# A nanobody against ribosomal-protein-alanine N-acetyltransferase

We start with a nanobody that sits against ribosomal-protein-alanine N-acetyltransferase from Rhizobiaceae mainly through CDR3, flanked by its other two loops. Every structure and binding outcome here is computed, not measured.

The target: MAPSKAEFPTLVTERLRLREASMDDRDDFHALISIPEVTRFSNWVDAPKMAQIERSLRWMIKIFPKGTGCSWIIEDRVSGQLLGAIRFNSFDKHARCAELGYELHPSAWGKGLMSEAARAIVQCGFDVFSLNRIEAWTLPGNTASDRVLEKAGFQYEGTLRQKA

The starting binder: QVQLQESGGGLVQPGGSLRLSCIASGRIDNINAMGWFRQVPGKERTFVSGIDWDEGETYYVNSVKGRFTISRDRAKNTVYLQMNSLKPEDTAVYYCAASYNFLQMRYWGQGTQVTVSS

The two are predicted to dock like this:
């Protein structure tokens, strides 16, 4: 009996292709994550080294066949340019709930592209992954991310606490 | 949904050693990155060391390589930071952190003070 393997749910929208990550993405993803505005609301150090990028890409690739999440590279549909990533970071299988995360290149901001991507993966989460609920978490003061989530149909439930 | 509890900080003389522990509890089955950060008053929190939970690969900032060792005990859901050859510049509040990957740390402990007196 061959191992069960679900086909990766590649999605196409008006302007975007949402596809599986590969290690060929390392240079473009490294460039994206090295932009301070992209990581401004995380407590990371300066630009990550390539080894950290490669580990993160391997994680992004691994979570779908492992059944613990799903990560998409966001491409411009015409040019094939890597614009970002969007993902279900985890599945809570008992509650049928997932946590959404994303990054977008600043050149793509203010054009409705992340909301477009978010709507597509939210629909996929309900249709393909049989989720009841999709949650997102943003740091205090990240109003651009909050607006993206609102346009994708999320209700704001508050900033997650960080215990001091 | 993940709680992190740190211990092991304290006061030590230069050249001394401390061992920090961080126990993770709650919904931890998707956690794949754990590590340590530190913060000096008036400065931003900076990365110290991390470990890939599933594969065990370790990562260090250059200033601590050869002196600090991160390890994990998967049965106890605990990460350790063995800190040897401590220097005054290692004085900081040390935070345990955990997440799904190393790109964004999602969960943080409350911090434990490490003071290396000169």
């Amino acid at each position: 009996m061959a191992p069960s393997k679900a086909e990766f749910p590649t999605l196409v929208t008006e302007r975007l292709r949402l596809r599986e990550a590969s290690m060929d993405d390392r240079d473009d993803f490294h460039a994206l994550i090295s932009i301070p505005e992209v990581t401004r609301f995380s407590n990371w150090v300066d630009a990550p080294k390539m080894a950290q990028i490669e580990r993160s890409l391997r994680w992004m690739i691994k979570i779908f066949p492992k059944g613990t999440g799903c990560s998409w590279i966001i491409e411009d549909r015409v040019s094939g340019q890597l614009l970002g990533a969007i993902r279900f970071n985890s599945f809570d299988k008992h509650a049928r709930c997932a946590e959404l995360g994303y990054e977008l290149h600043p050149s793509a901001w203010g054009k409705g592209l992340m909301s477009e991507a978010a709507r597509a993966i939210v629909q996929c989460g309900f249709d393909v992954f049989s989720l009841n609920r999709i949650e997102a978490w943003t740091l205090p003061g990240n109003t651009a991310s909050d607006r993206v989530l609102e346009k994708a149909g999320f209700q704001y439930e508050g900033t997650l606490r960080q215990k001091a | 949904q993940v709680q992190l509890q740190e211990s092991g900080g304290g006061l030590v003389q230069p050249g001394g050693s401390l061992r920090l522990s961080c126990i993770a509890s709650g919904r931890i089955d998707n956690i794949n990155a754990m590590g340590w950060f530190r913060q000096v008053p008036g400065k931003e929190r900076t990365f110290v060391s991390g470990i890939d939970w599933d594969e065990g690969e370790t990562y260090y900032v250059n200033s601590v390589k050869g002196r600090f060792t991160i390890s994990r005990d998967r049965a106890k859901n605990t990460v350790y930071l063995q800190m040897n050859s401590l220097k005054p510049e290692d004085t900081a509040v040390y935070y345990c952190a955990a997440s799904y990957n190393f790109l964004q740390m999602r969960y943080w402990g409350q911090g434990t003070q490490v003071t290396v007196s000169s």

We number each chain sequentially, without an antibody scheme. In CDR3, binder Y100 lies against target W59, binder F102 and M105 meet target W44, and binder L103 reaches target F29 and I33. CDR1 also touches target W59, while acidic CDR2 residues pair with target R55, K62 and K66. Each variant is built on the best design so far, the incumbent.

## 1. Y59F

Y59F takes the hydroxyl off a CDR2 tyrosine resting on target Q52. As a result, predicted affinity holds, and the incumbent stays. The phenylalanine meets target Q52 and R55, so the hydroxyl seems dispensable.

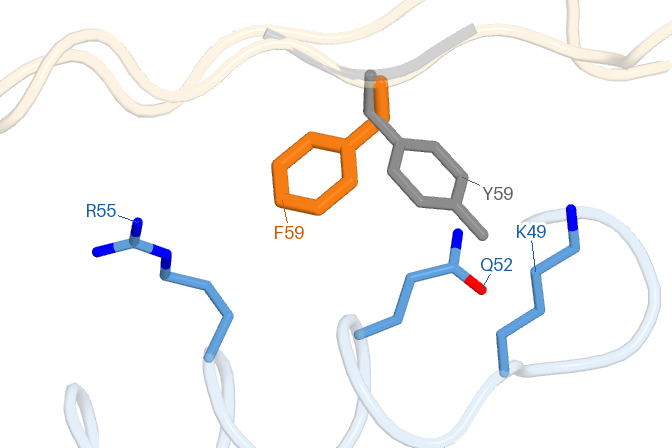
Y59F near target K49, Q52 and R55, with the old side chain gray, the new one orange and target residues blue. Here and below, any dashes link polar atoms that lie close in one sampled model; the text goes by what most predictions agree on, which may be fewer bonds.

## 2. Y100L

In CDR3, Y100L replaces a ring that contacts target W59, N89 and S90 and hydrogen-bonds to target E99. In the modeled complex, this is an affinity-reducing change, so we leave it behind. Leucine only grazes target W59, and the binder shifts. It is probably too short to span that surface.

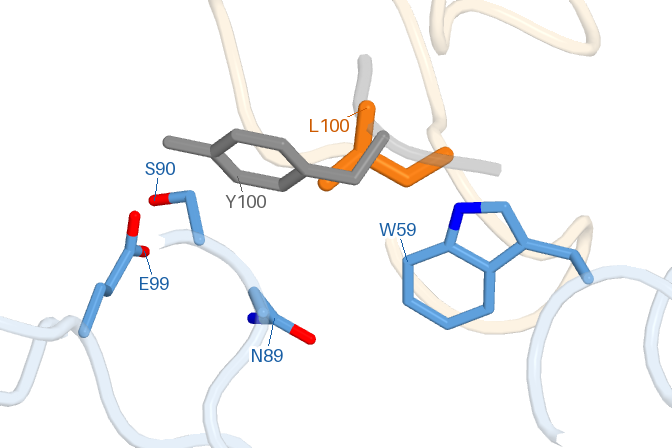
Y100L with target W59, N89, S90 and E99.

## 3. F102Y

F102Y adds a hydroxyl to a CDR3 residue that holds target W44 through packing and a backbone hydrogen bond. The mutation has a neutral influence on predicted binding and is not kept. The tyrosine merely brushes target Q52 and R55. A new backbone hydrogen bond from binder N101 to target S56 may compensate.

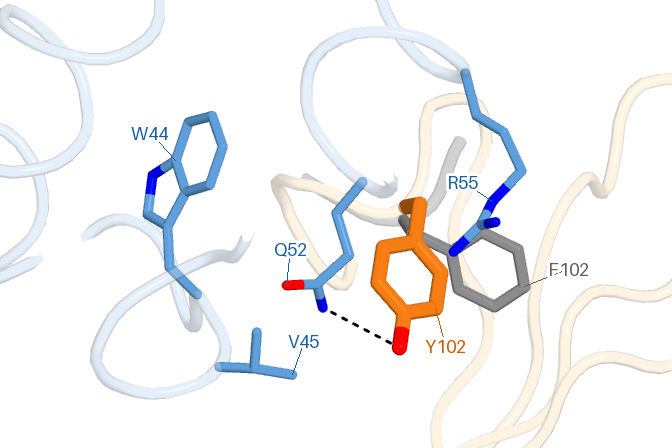
F102Y with target W44, V45, Q52 and R55.

## 4. N32M

Next we model N32M, where CDR1 leans on target W59, and it appears to leave binding unaffected. The incumbent stands. The pose shifts, but methionine still meets that tryptophan, suggesting the contact needs no amide.

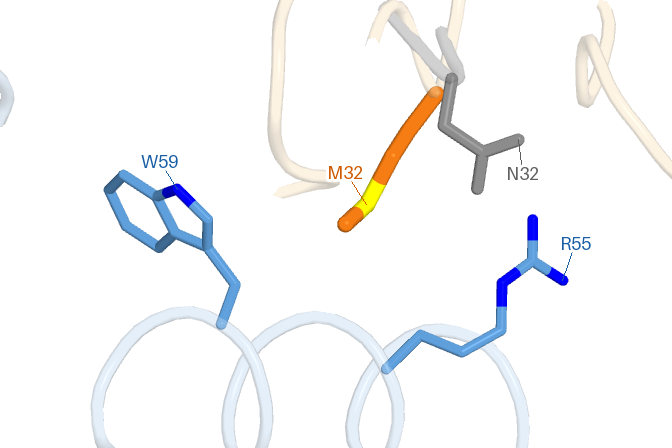
N32M near target R55 and W59, with the old binder laid onto the new pose.

## 5. Y59A

Back in CDR2, Y59A removes the whole ring that rests on target Q52. The predicted strength of binding persists, and so does the incumbent. Alanine hardly reaches that glutamine, so the ring apparently contributes little in this design.

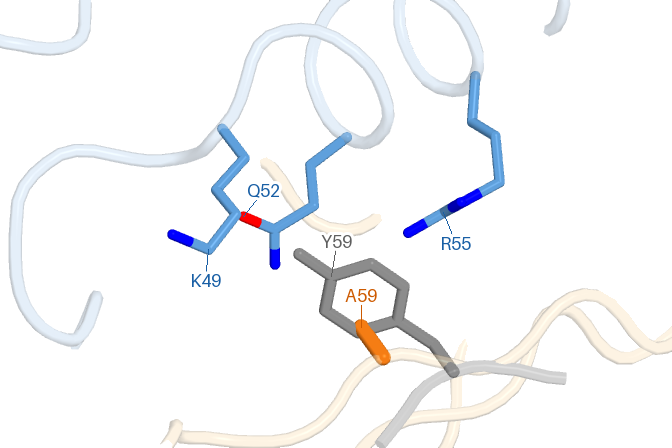
Y59A with target K49, Q52 and R55.

## 6. R27Y, N30L, E57Y, N101S

These mutations span all three loops, at residues touching target D92, S90, R55 and W59, respectively. Predicted affinity is essentially unaltered, and none is kept. Binder Y27 loses its partner, while Y57 trades a salt bridge for packing. Extra contacts, such as binder L30 against target T68, may offset those losses.

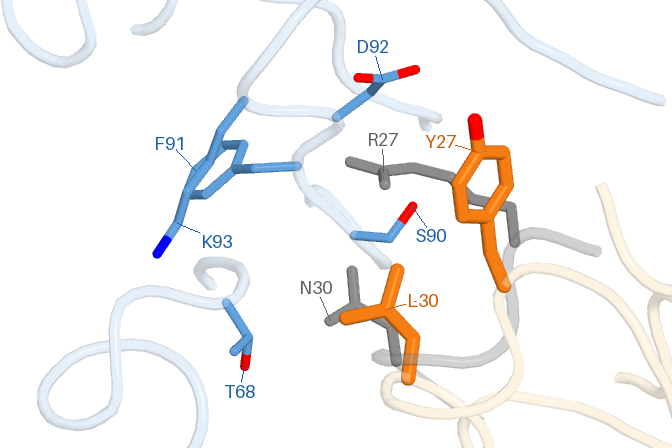
N30L and R27Y with target T68, S90, F91, D92 and K93.

## 7. M105I

M105I puts a branched side chain where a CDR3 methionine lies against target W44. As a result, predicted affinity increases, and we have a new incumbent. Isoleucine keeps that contact, adds target N43 and forms a backbone-to-backbone hydrogen bond with target S42. Binder N30 also gains a hold on target W59. Branching near the backbone plausibly steadies the loop.

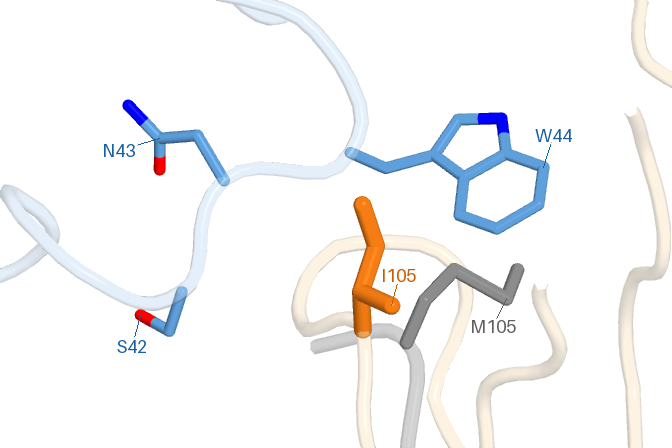
M105I with target S42, N43 and W44.

## 8. N32K

N32K brings a positive charge to the CDR1 contact with target W59. The mutation is predicted to disfavor binding, so we drop it. Lysine finds no stable partner, the pose moves, and binder N30 lets go of target W59. Since methionine was tolerated, charge is a likelier culprit than length, especially near target R55.

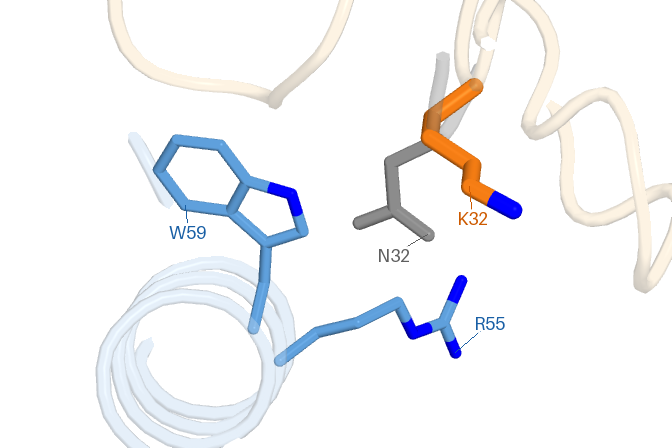
N32K with target R55 and W59.

## 9. D29F, G50N, N101G, Y107V

Of these four binder residues, only N101 is well engaged, with target S56 and W59; the others skim target K66, W44 and E99, respectively. Modeled together, the mutations appear to impair binding and are discarded. The new phenylalanine reaches target N89, S90 and E99, but glycine offers little contact, and binder N30 loses hydrogen bonds as the pose shifts. We cannot single out a cause.

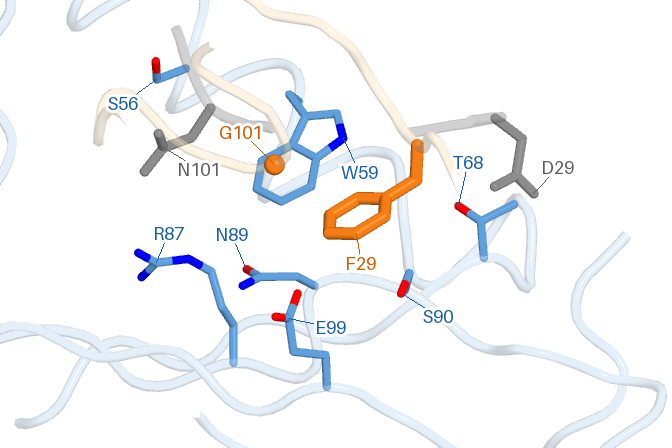
D29F and N101G with target S56, W59, N89, S90 and E99.

## 10. D54E, E57D, N101G, Q104S

Here the CDR2 acids paired with target K62 and R55 change length, and CDR3 residues touching target S56, W59, S42 and R87 get smaller. The predicted strength of binding shrinks sharply, and the incumbent stays. No reliable pose emerges, so contacts cannot tell us why.

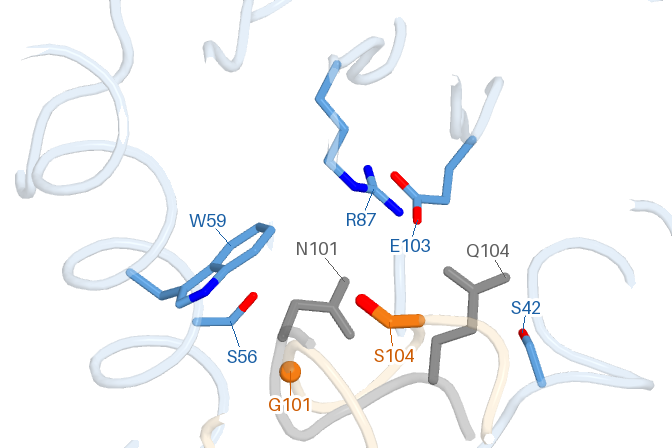
Q104S and N101G laid onto the earlier pose, with target S42, S56, W59, R87 and E103.

## 11. N30K, N32Y, A98V, Y100F

This variant changes three binder residues around target W59, plus an alanine grazing target W44. Predicted affinity is severely compromised, and we set it aside. The binder cannot be placed with confidence. Losing the hydrogen bonds from binder N30 to target T68 and N89 is one possible reason.

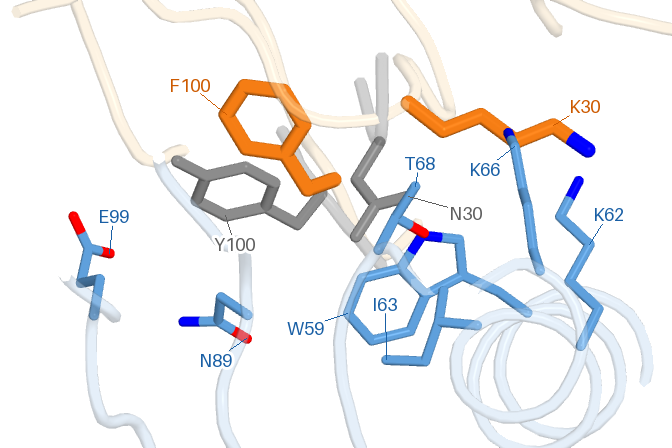
N30K and Y100F laid onto the earlier pose, with target W59, K66, T68, N89 and E99.

## 12. D29H, S99A, Y100F, L103A

Binder D29 skims target K66, while binder S99, Y100 and L103 lie against target W44, W59 and the F29/I33 patch, respectively. As a result of the four mutations, predicted affinity decreases steeply, and none survives. Without a dependable pose, we can only suspect that trimming the leucine costs hydrophobic contact.

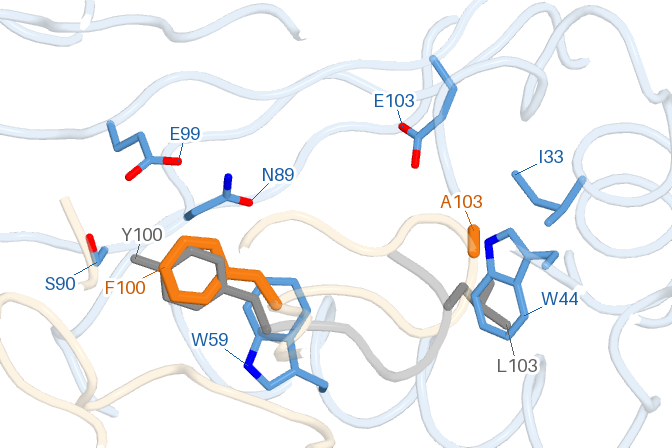
L103A and Y100F with target I33, W44, W59, N89 and S90.

## 13. L103F

L103F alone enlarges the CDR3 residue nestled against target F29, I33, I53 and S56. In the modeled complex, it is an affinity-neutral change, and the incumbent remains. Phenylalanine keeps all but target I53 and adds a backbone hydrogen bond to target S42. There seems to be room for a ring.

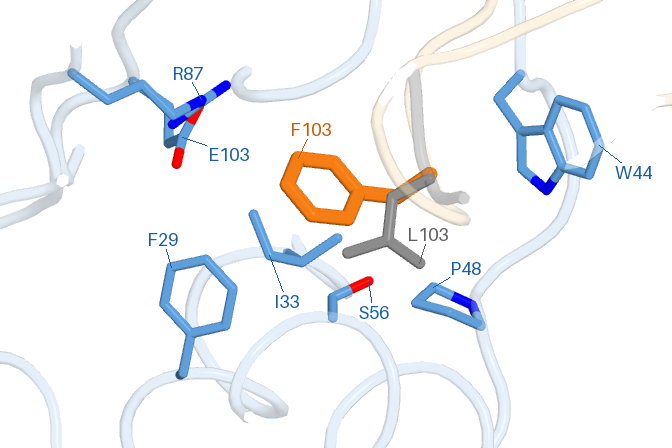
L103F with target F29, I33, S56, R87 and E103.

## 14. S99F

S99F puts a bulky ring where a CDR3 serine sits against target W44. It disfavors binding in the prediction and is not kept. The phenylalanine loses that contact and only brushes target S42, while binder D54 parts from target K62. The site probably suits a small residue.

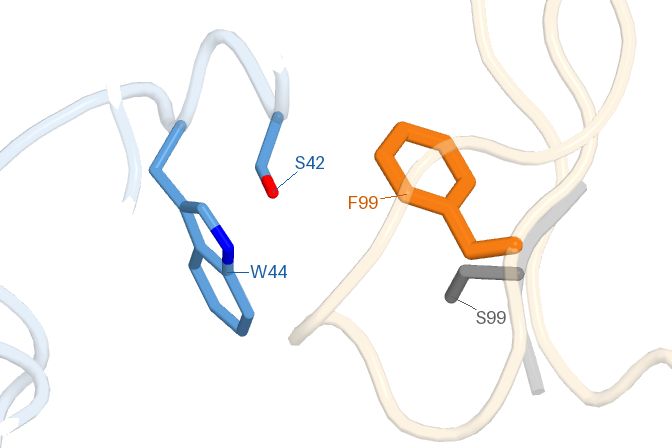
S99F with target S42 and W44.

## 15. N30S

Now we model N30S, shortening the CDR1 residue that hydrogen-bonds to target W59, T68 and N89. It appears to impair binding, so asparagine stays. Serine makes only glancing contact with target S90, and presumably lacks the reach and the paired donor and acceptor of the amide.

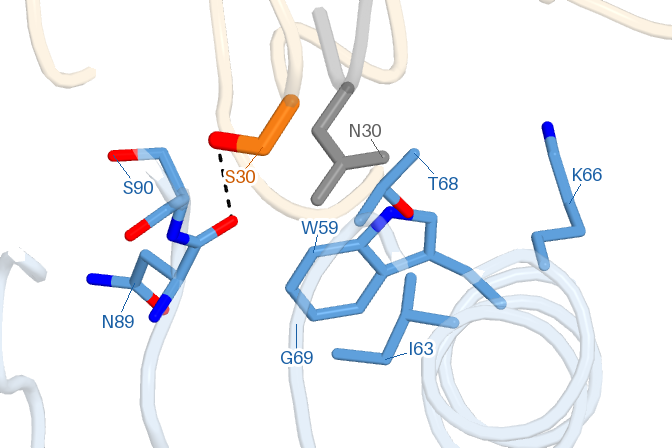
N30S with target W59, T68, G69, N89 and S90.

## 16. D54E, Y59F, L103Y, Y107F

In CDR2, binder D54 and Y59 bond to target K62 and R55. In CDR3, binder L103 meets target F29 and I33, and binder Y107 grazes target E99. With all four mutated, the predicted strength of binding grows, and this becomes the incumbent.

Binder Y103 keeps those hydrophobic partners and hydrogen-bonds to target R87 and E103, while the other new residues make little contact. Since phenylalanine at 103 was neutral, the hydroxyl is an attractive explanation, but this variant does not isolate it.

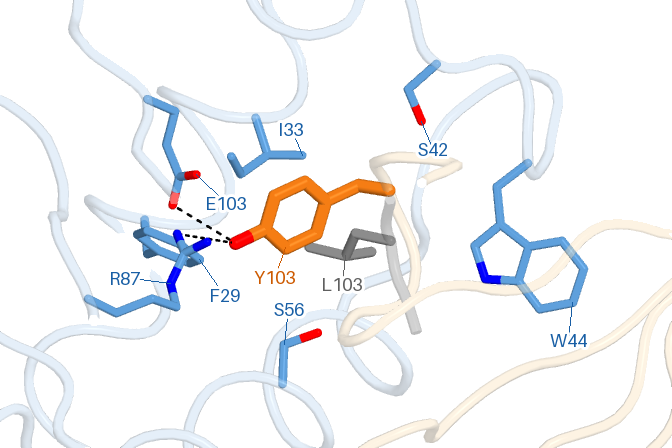
L103Y with target F29, I33, S42, R87 and E103.

## 17. N101L

N101L makes a polar CDR3 residue hydrophobic; in the incumbent, it just brushes target S56 and R87. Predicted affinity is greatly improved, and we carry the mutation forward. Leucine settles against target S56, W59, M60 and R87, and CDR1 gains bonds to target W59, K66 and D92. It likely buries surface that asparagine left poorly covered.

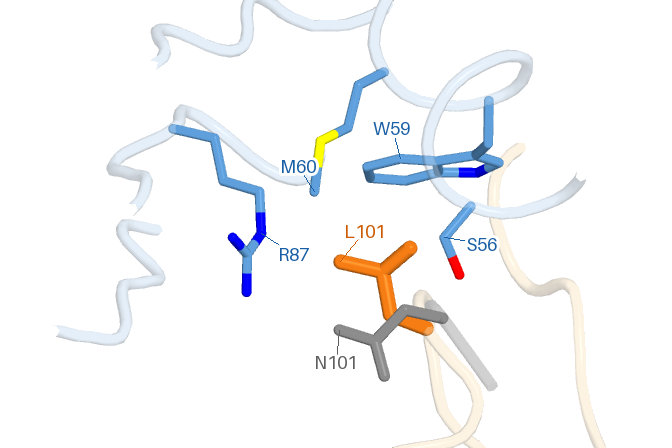
N101L with target S56, W59, M60 and R87.

## 18. N30A, M34P, F59H, F102R

Binder N30 bonds to target W59, T68 and N89, binder M34 skims target W44, and both phenylalanines lie against target Q52. For this combination, predicted affinity is badly compromised, and the incumbent stands. No trustworthy pose remains. Losing the amide, adding a proline or placing a charge on nonpolar surface could each contribute.

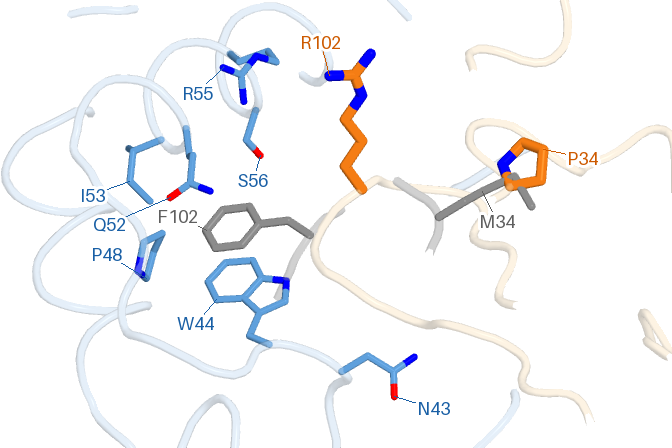
F102R and M34P with target W44, P48, Q52, I53 and R55.

## What this target wants

The best design carries D54E, Y59F, N101L, L103Y, M105I and Y107F, and is predicted to bind far better than the start.

Its sequence: QVQLQESGGGLVQPGGSLRLSCIASGRIDNINAMGWFRQVPGKERTFVSGIDWEEGETFYVNSVKGRFTISRDRAKNTVYLQMNSLKPEDTAVYYCAASYLFYQIRFWGQGTQVTVSS

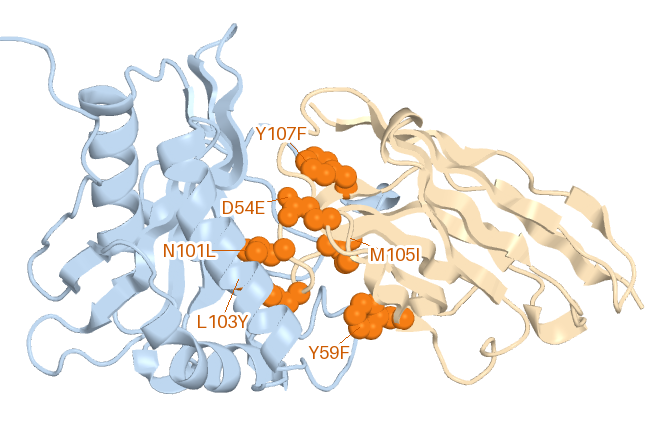
The final complex, with the target pale blue, the binder pale orange and the mutated side chains as orange spheres.

The predictions favor an interface carried by CDR3. The clearest gains come from leucine at binder position 101, against target W59 and M60, and isoleucine at 105, against target W44. Binder position 100 prefers tyrosine to leucine, and 99 prefers serine to a bulky ring. Position 103 takes a large hydrophobic side chain, perhaps best a tyrosine that can also bond to target E103.

In CDR1, the models favor asparagine at 30 once its hydrogen bonds are in place, and an uncharged residue at 32. CDR2 supplies acids facing target R55 and K62, while binder position 59 is forgiving.

The predictions argue against bulk at binder position 99, lysine at 32, shortening 30 and losing the ring at 100. Glycine at 101 deserves caution too, although we see it only alongside other mutations.